Q: The target is a bacterial ester cyclase, with this sequence: MNAKDLVATYIEEVWNCGNLAALSDLTAPGFTYHLGGQPPRDLAGMEQFLAGTREAFPDWRVTVESIVGNESLVAVRWSGEVTHLGLFHGAPATGKKVSVSGINLYRIEGGKVAQEWEQMDSLGMLGQLGILPT
The starting minibinder is: SILAEYFDPDEGVEIAIFELDDGIAYAAFAYDPNDPDVTTQDYIIIVVDKDGNRTVHEGTEPLPR

The predicted pose of the binder on its target:
């Protein structure tokens, strides 16, 4: 499986399906996840993050709009529509549909995802939910 | 910015910047947002290490369907 196919599979199984066995199988030892400027999360932290994301947005699903790169470094532009049905940033479920989008970068080592970085339009998402001060 | 060497600022460009353990990565995707028939995108990934050395990965890829 080439690097772009690995990353596409990772996004579908891990992010879209919440498949924690795939998270373990597709990631390298020492895997880290980086969201914006937040401290990096190890594999256990990633599992907790995914659980929280699916609690807030049980229909979490993204479409790969662009996937590019080489054998060791892959970039993905993605988008989706999700429904706010659980606790998120201290806000109880609003029932609102929100558009989400971002760009992720993946470092590939030994046919596994070694690191994942994400830059998400968080201000756009929070604004759609009405969580930001006016 | 470093990306201006590779893309016309008037193009539709999606940009992300990532702080790596060993440098900074820039990712950019360019396409004409006003062309409904566009089927490809130009891209670049630039990694600048802590010494300022630049590695560039660029090309044109089909848009996913």
């Amino acid at each position: 499986m080439n690097a772009k196919d690995l990353v596409a599979t990772y996004i579908e199984e891990v992010w879209n399906c919440g498949n924690l066995a795939a998270l373990s199988d597709l990631t390298a030892p020492g895997f880290t996840y980086h969201l914006g400027g937040q401290p990096p999360r190890d594999l256990a932290g990633m599992e907790q993050f995914l659980a929280g994301t699916r609690e807030a947005f049980p229909d979490w699903r993204v479409t790969v709009e662009s996937i590019v790169g080489n054998e060791s470094l892959v970039a993905v532009r993605w988008s989706g529509e999700v429904t706010h049905l659980g606790l998120f940033h201290g806000a109880p479920a609003t029932g609102k549909k929100v558009s989400v989008s971002g760009i992720n970068l993946y470092r590939i080592e030994g046919g596994k995802v070694a690191q994942e970085w994400e830059q998400m339009d968080s201000l756009g998402m929070l604004g759609q939910l009405g969580i930001l001060p006016t | 910015s470093i990306l201006a060497e590779y893309f016309d600022p008037d193009e539709g460009v999606e940009i992300a910047i990532f702080e790596l353990d060993d440098g900074i990565a820039y990712a950019a995707f360019a396409y004409d947002p006003n062309d409904p028939d566009v089927t490809t995108q130009d891209y670049i990934i630039i990694v600048v290490d802590k010494d300022g050395n630049r590695t560039v990965h660029e090309g044109t890829e089909p848009l996913p369907r």
Where do they meet?

A: The binder lies against a target sheet that includes Ser66, Val68, Ala75, Arg77, Ile103 and Trp117, and its first strand makes backbone hydrogen bonds to the target's Trp117 and Gln119. All structures and binding effects here are computed, not observed. Each mutant changes the best binder so far, the incumbent, and is compared with it.

Q: Assume A16R, D22Q and L63I are introduced. Is binding predicted to drop?

A: Yes, it is predicted to drop. Arg16 keeps alanine's packing on the target's Ile103 and Gln119 and adds a hydrogen bond to Gln119's backbone, but the binder's Ile15 loses its own bond there. Positions 22 and 63 give up faint contacts with the target's Arg107 and Arg77.

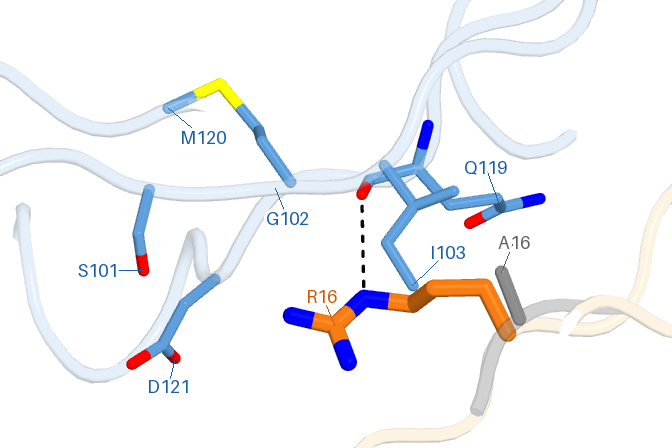
A16R near the target's Ile103 and Gln119, with the old side chain gray, the new one orange and target residues blue. The close-ups each come from a single predicted structure, whose polar contacts are dashed; the text counts only contacts that most of the models share.

Q: Is A27V a gain-of-affinity substitution?

A: Yes, predicted affinity improves, making this the incumbent. Alanine in the binder's second strand only grazes the target's Ala75, whereas valine packs against Ala75 and Ile103. Its extra methyl groups probably fill a hydrophobic gap.

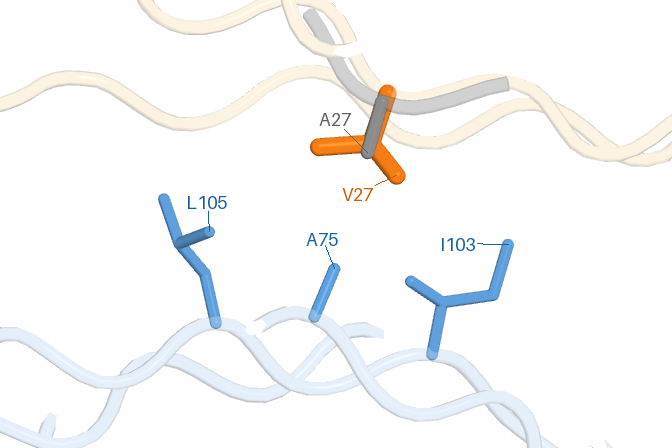
A27V with the target's Ala75, Ile103 and Leu105.

Q: Is P64S expected to enhance or reduce affinity?

A: Neither, so the incumbent stays. Proline in the binder's tail rests on the target's Glu65. Serine keeps that contact and hydrogen-bonds to the backbone of the target's Val64 and Glu65, perhaps just replacing bonds to water.

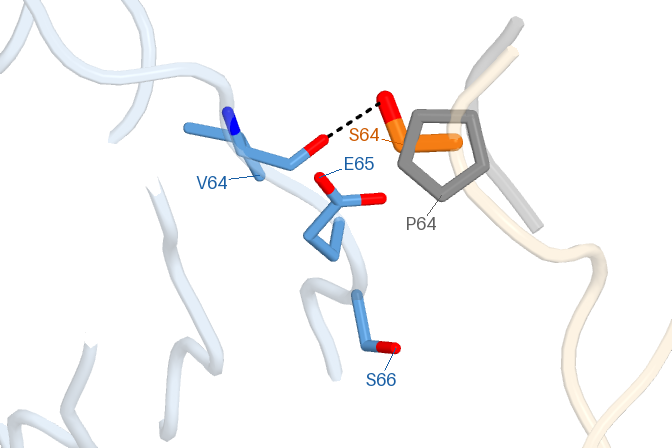
P64S with the target's Val64, Glu65 and Ser66.

Q: In which direction do L20Q, Q41L, H57F and L63I push binding?

A: Downward, in the prediction. Gln20 still lies on the target's Trp117, but is more polar than leucine. Leu41 cannot make glutamine's hydrogen bonds to the target's Ser66 and Arg77, and Phe57 trades a bond to Asn70 for packing. The lost bonds may matter, though no change is isolated.

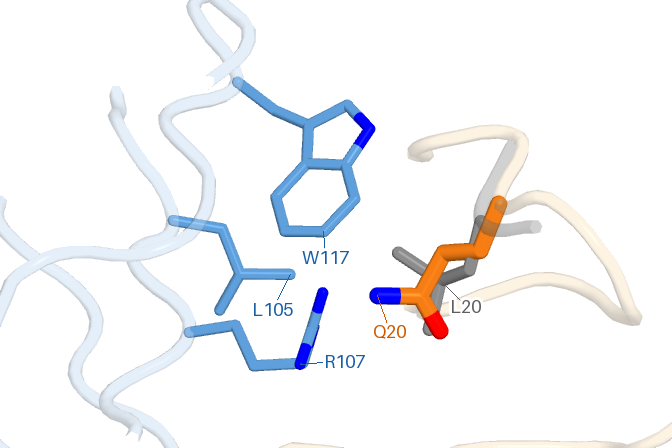
L20Q with the target's Leu105, Arg107 and Trp117.

Q: True or false: I45P would boost affinity.

A: False; predicted affinity falls sharply. Ile45, in the binder's third strand, packs on the target's Ala75. Proline meets Leu73 and Leu105 instead, as the binder shifts and loses backbone bonds to the target's Trp117 and Gln119. Lacking an amide hydrogen, proline probably distorts the strand.

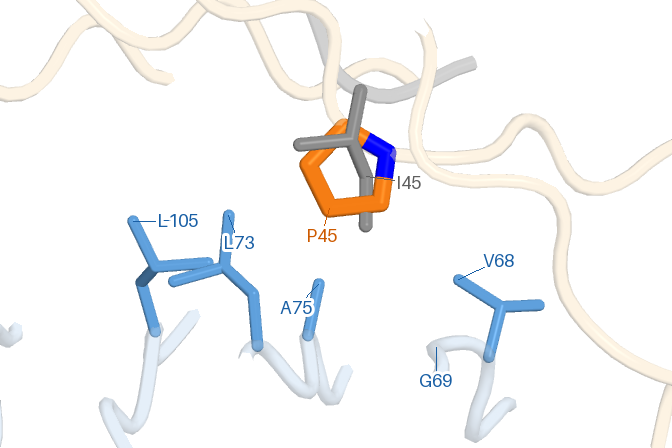
I45P with the target's Leu73, Ala75 and Leu105.

Q: Assume Q41D, H57D and P64W go in. Is binding predicted to drop?

A: No, it's predicted to rise, and this becomes the incumbent. Asp41 keeps the hydrogen bond to the target's Ser66 and forms a salt bridge with Arg77. Trp64 spreads over the target's Lys4, Ala8, Val64 and Ile67, while Asp57 exchanges a bond to Asn70 for contact with Gly69. Charge pairing and added burial could both contribute.

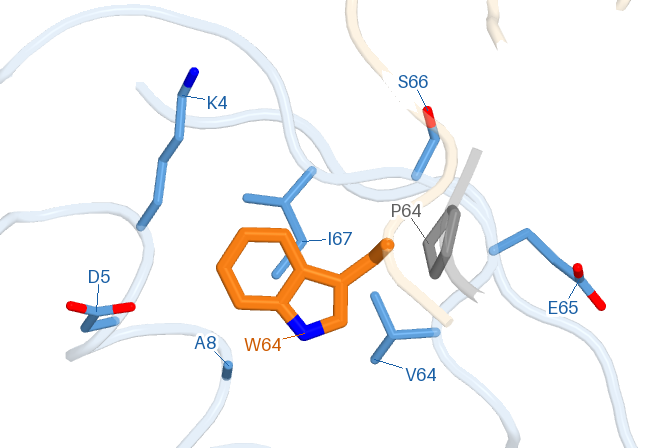
P64W with the target's Lys4, Ala8, Val64 and Ile67.

Q: Do A16L, L63K and W64R bring a gain of affinity?

A: No, they reduce predicted affinity. Leu16 touches the same residues as alanine. Lys63 brings positive charge near the target's Arg77, which may repel it, and Arg64 loses tryptophan's reach to Lys4 and Ala8 and its backbone bond to Glu65.

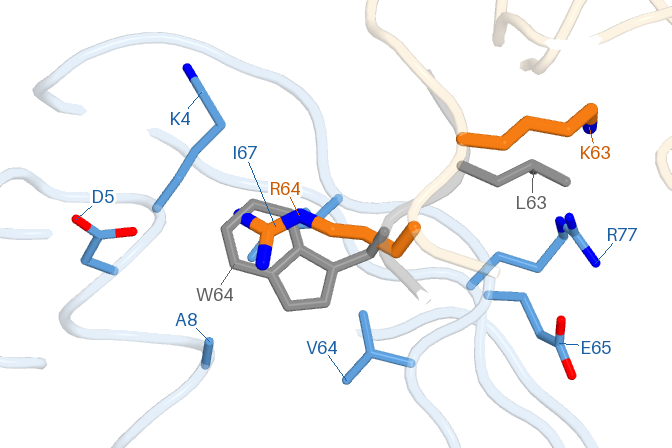
W64R and L63K with the target's Val64, Glu65, Ile67 and Arg77.

Q: Are V27A, D41V and W64R expected to be enhancing or reducing?

A: Neither, and the incumbent holds. Ala27 loses the target's Ile103, Val41 loses the links to Ser66 and Arg77, and Arg64 covers less than tryptophan. The binder's Asp57 gains a bond to the target's Asn70, but the contacts don't really explain the tie.

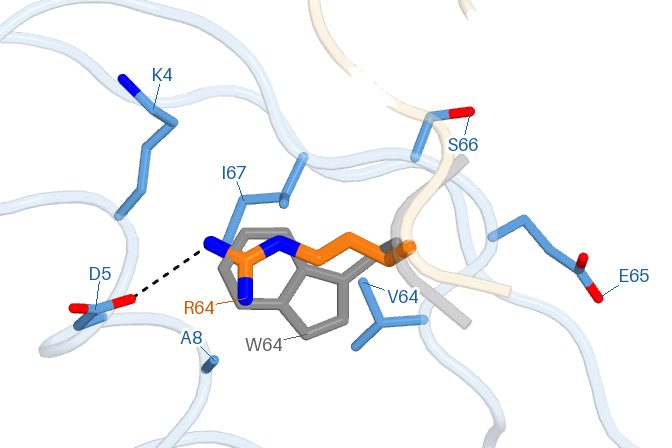
W64R with the target's Lys4, Ala8, Val64 and Ile67.

Q: Which way do F18V, D41A and W64E push binding?

A: Nowhere; predicted binding stays put, as does the incumbent. Val18 keeps only the target's Leu105 and Trp117 from phenylalanine's broad footprint, and Ala41 drops the salt bridge. Glu64 retains the backbone bond to the target's Glu65. New hydrogen bonds from the binder's Tyr31 and Asp57 may compensate.

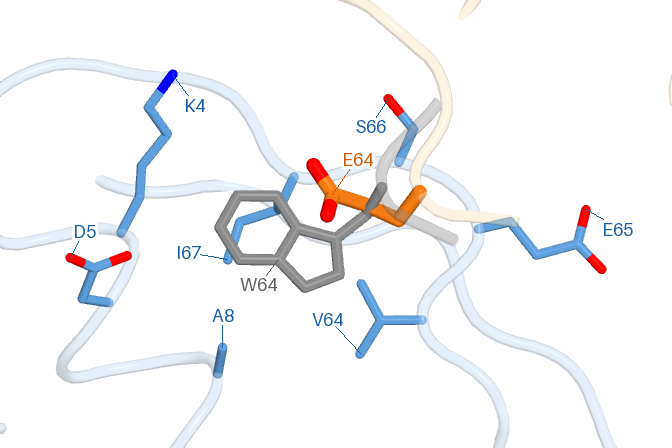
W64E with the target's Val64, Glu65, Ser66 and Ile67.

Q: True or false: A16K would raise affinity.

A: False; predicted affinity stays level, and the change is not kept. Lysine packs on the target's Ile103 and Gln119 as alanine does, so its extra length and charge seem to find no partner.

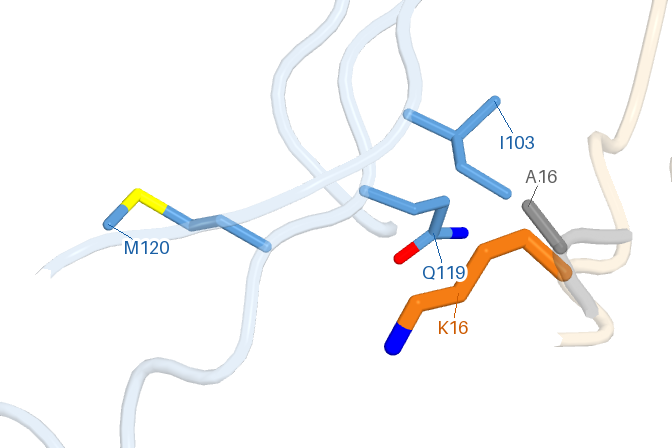
A16K with the target's Ile103, Gln119 and Met120.

Q: Assume F18E, F29N, L63V and W64F are made. Is binding predicted to drop?

A: Yes, steeply. Glu18 and Asn29 gain hydrogen bonds, but both lose the target's Ile103, and Asn29 also leaves Val68, Ala75 and Val76. Phe64 covers less than tryptophan. Polar groups are probably poor replacements for aromatic rings on this hydrophobic surface.

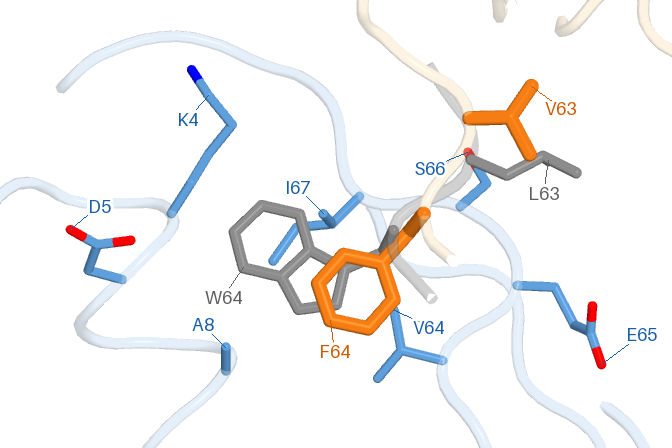
W64F and L63V with the target's Val64, Glu65 and Ile67.

Q: Do D41E, D57H and W64P gain affinity?

A: No, predicted affinity declines. The longer Glu41 still bonds to the target's Ser66 but misses the Arg77 salt bridge. His57 regains its bond to Asn70, while Pro64 loses Lys4 and Ala8 and cannot donate a backbone hydrogen bond to Glu65. These losses may add up.

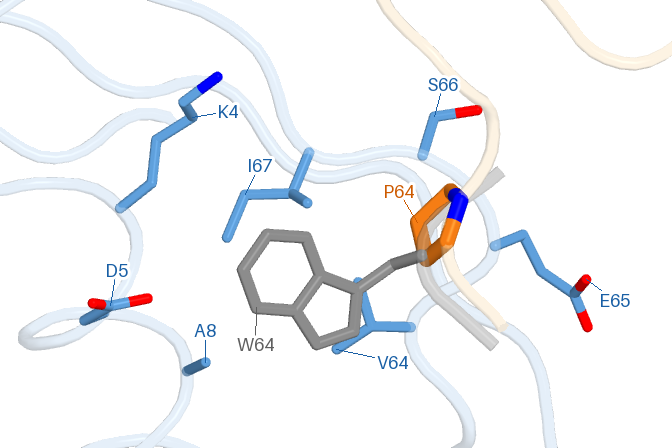
W64P with the target's Glu65, Ser66 and Ile67.

Q: Should F18M, F29I and R65K enhance or reduce affinity?

A: They are expected to reduce it. Met18 preserves most of the ring's contacts, but Ile29 keeps only the target's Ser66 and Val68, suggesting that hydrophobicity without reach is insufficient there. Lys65 loses arginine's salt bridge to the target's Glu65, and the binder's Asp41 loses its bridge too.

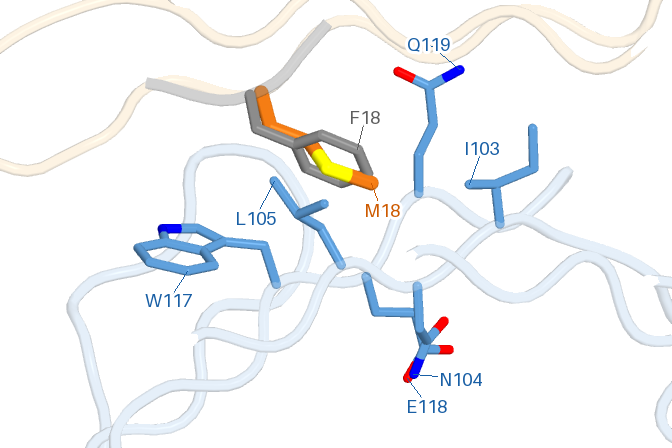
F18M with the target's Ile103, Leu105 and Trp117.

Q: In which direction do I17E, F29Y and W64P move binding?

A: Downward, as modelled. Glu17 keeps the backbone bond to the target's Gln119. Tyr29 hydrogen-bonds to the backbone from Ala75 to Arg77, though burying its hydroxyl may be costly. Pro64 again gives up tryptophan's reach and backbone bond, so the cause is uncertain.

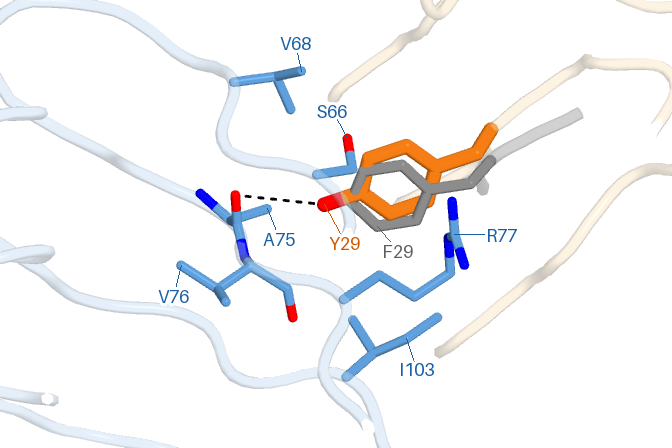
F29Y with the target's Ala75, Val76, Arg77 and Ile103.

Q: True or false: I15K, D21P, Y43F and E61V would boost affinity.

A: True, predicted affinity goes up, giving a new incumbent. Phe43 and Val61 still pack on the target's Val68, now without polar groups, which may suit it better. That is despite Val61 losing a salt bridge to the target's Lys4 and Pro21 a hydrogen bond to Gln115. Position 15 remains barely in contact.

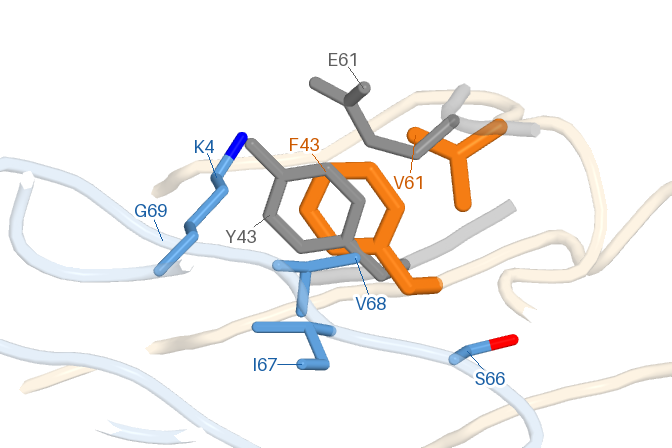
E61V and Y43F with the target's Lys4 and Val68.

Q: Assume G12I, V38E and W64L are introduced. Is binding predicted to drop?

A: No, it's predicted to rise, and all are carried forward. Leu64 leaves the target's Lys4 and Ala8 but lies along Val64 to Ile67, keeping the backbone bond. Loop positions 12 and 38 make no lasting contact before or after, yet the binder's Val13 now meets the target's Arg77, so Ile12 might act indirectly.

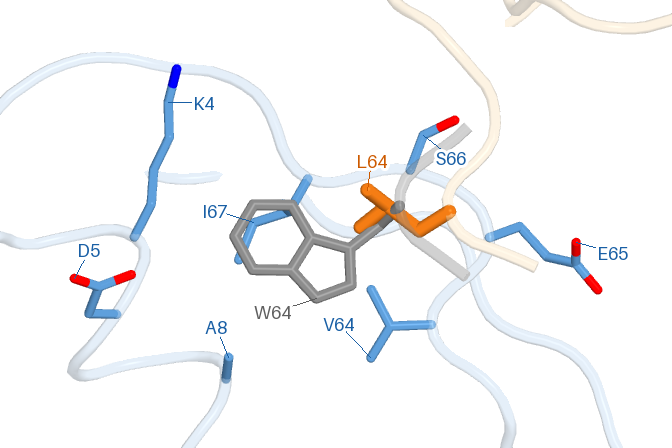
W64L with the target's Val64, Glu65, Ser66 and Ile67.

Q: Do K15Y, E19Q, N34D and D41N bring a gain of affinity?

A: No, predicted affinity falls. Contacts at positions 15, 19 and 34 hardly change. Neutral Asn41 has only a hydrogen bond to the target's Arg77, in place of the salt bridge and the Ser66 bond, and the binder's Val13 and Glu14 also lose interactions. The missing charge may contribute.

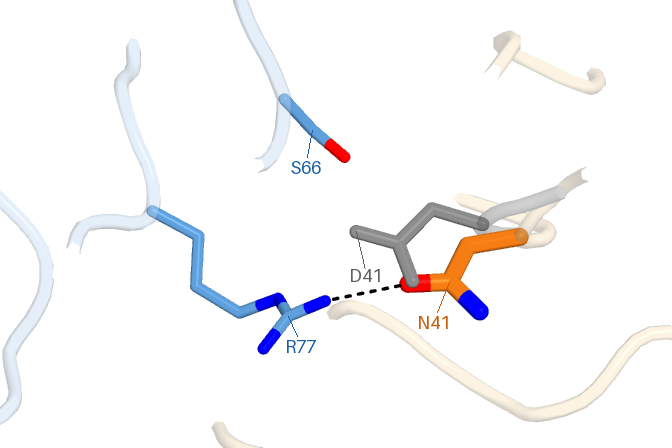
D41N with the target's Ser66 and Arg77.

Q: Which design is best overall?

A: The incumbent formed by G12I, V38E and W64L, which also carries A27V, Q41D, H57D, I15K, D21P, Y43F and E61V. It is predicted to bind far better than the start, with a confidently modelled interface.

Its sequence is: SILAEYFDPDEIVEKAIFELPDGIAYVAFAYDPNDPDETTDDFIIIVVDKDGNRTVDEGTVPLLR

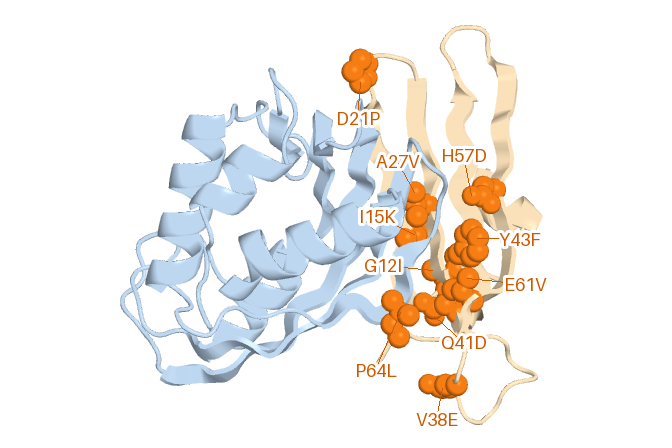
The final complex, with the target pale blue, the binder pale orange and side chains that differ from the start as orange spheres.

Q: What does this target want from a binder?

A: The predictions favor hydrophobic cover for the target's Val68, Ala75 and Ile103, supplied by the binder's Val27, Phe29, Phe43, Ile45 and Val61. Only valine at 27 shows a gain on its own, while every mutant replacing Phe29 fares worse, always alongside other changes. The binder's first strand keeps a backbone bond to the target's Trp117, with Phe18 and Leu20 packed on that residue.

At the edges, they favor the binder's Asp41 facing the target's Ser66 and Arg77, Leu64 along the target's Val64 to Ile67, and Arg65 paired with the target's Glu65. Some combinations replace Phe18, Asp41 or residue 64 without predicted cost, so those preferences are softer. Avoid proline at 45 and polar replacements for both Phe18 and Phe29, and be wary of positive charge at 63.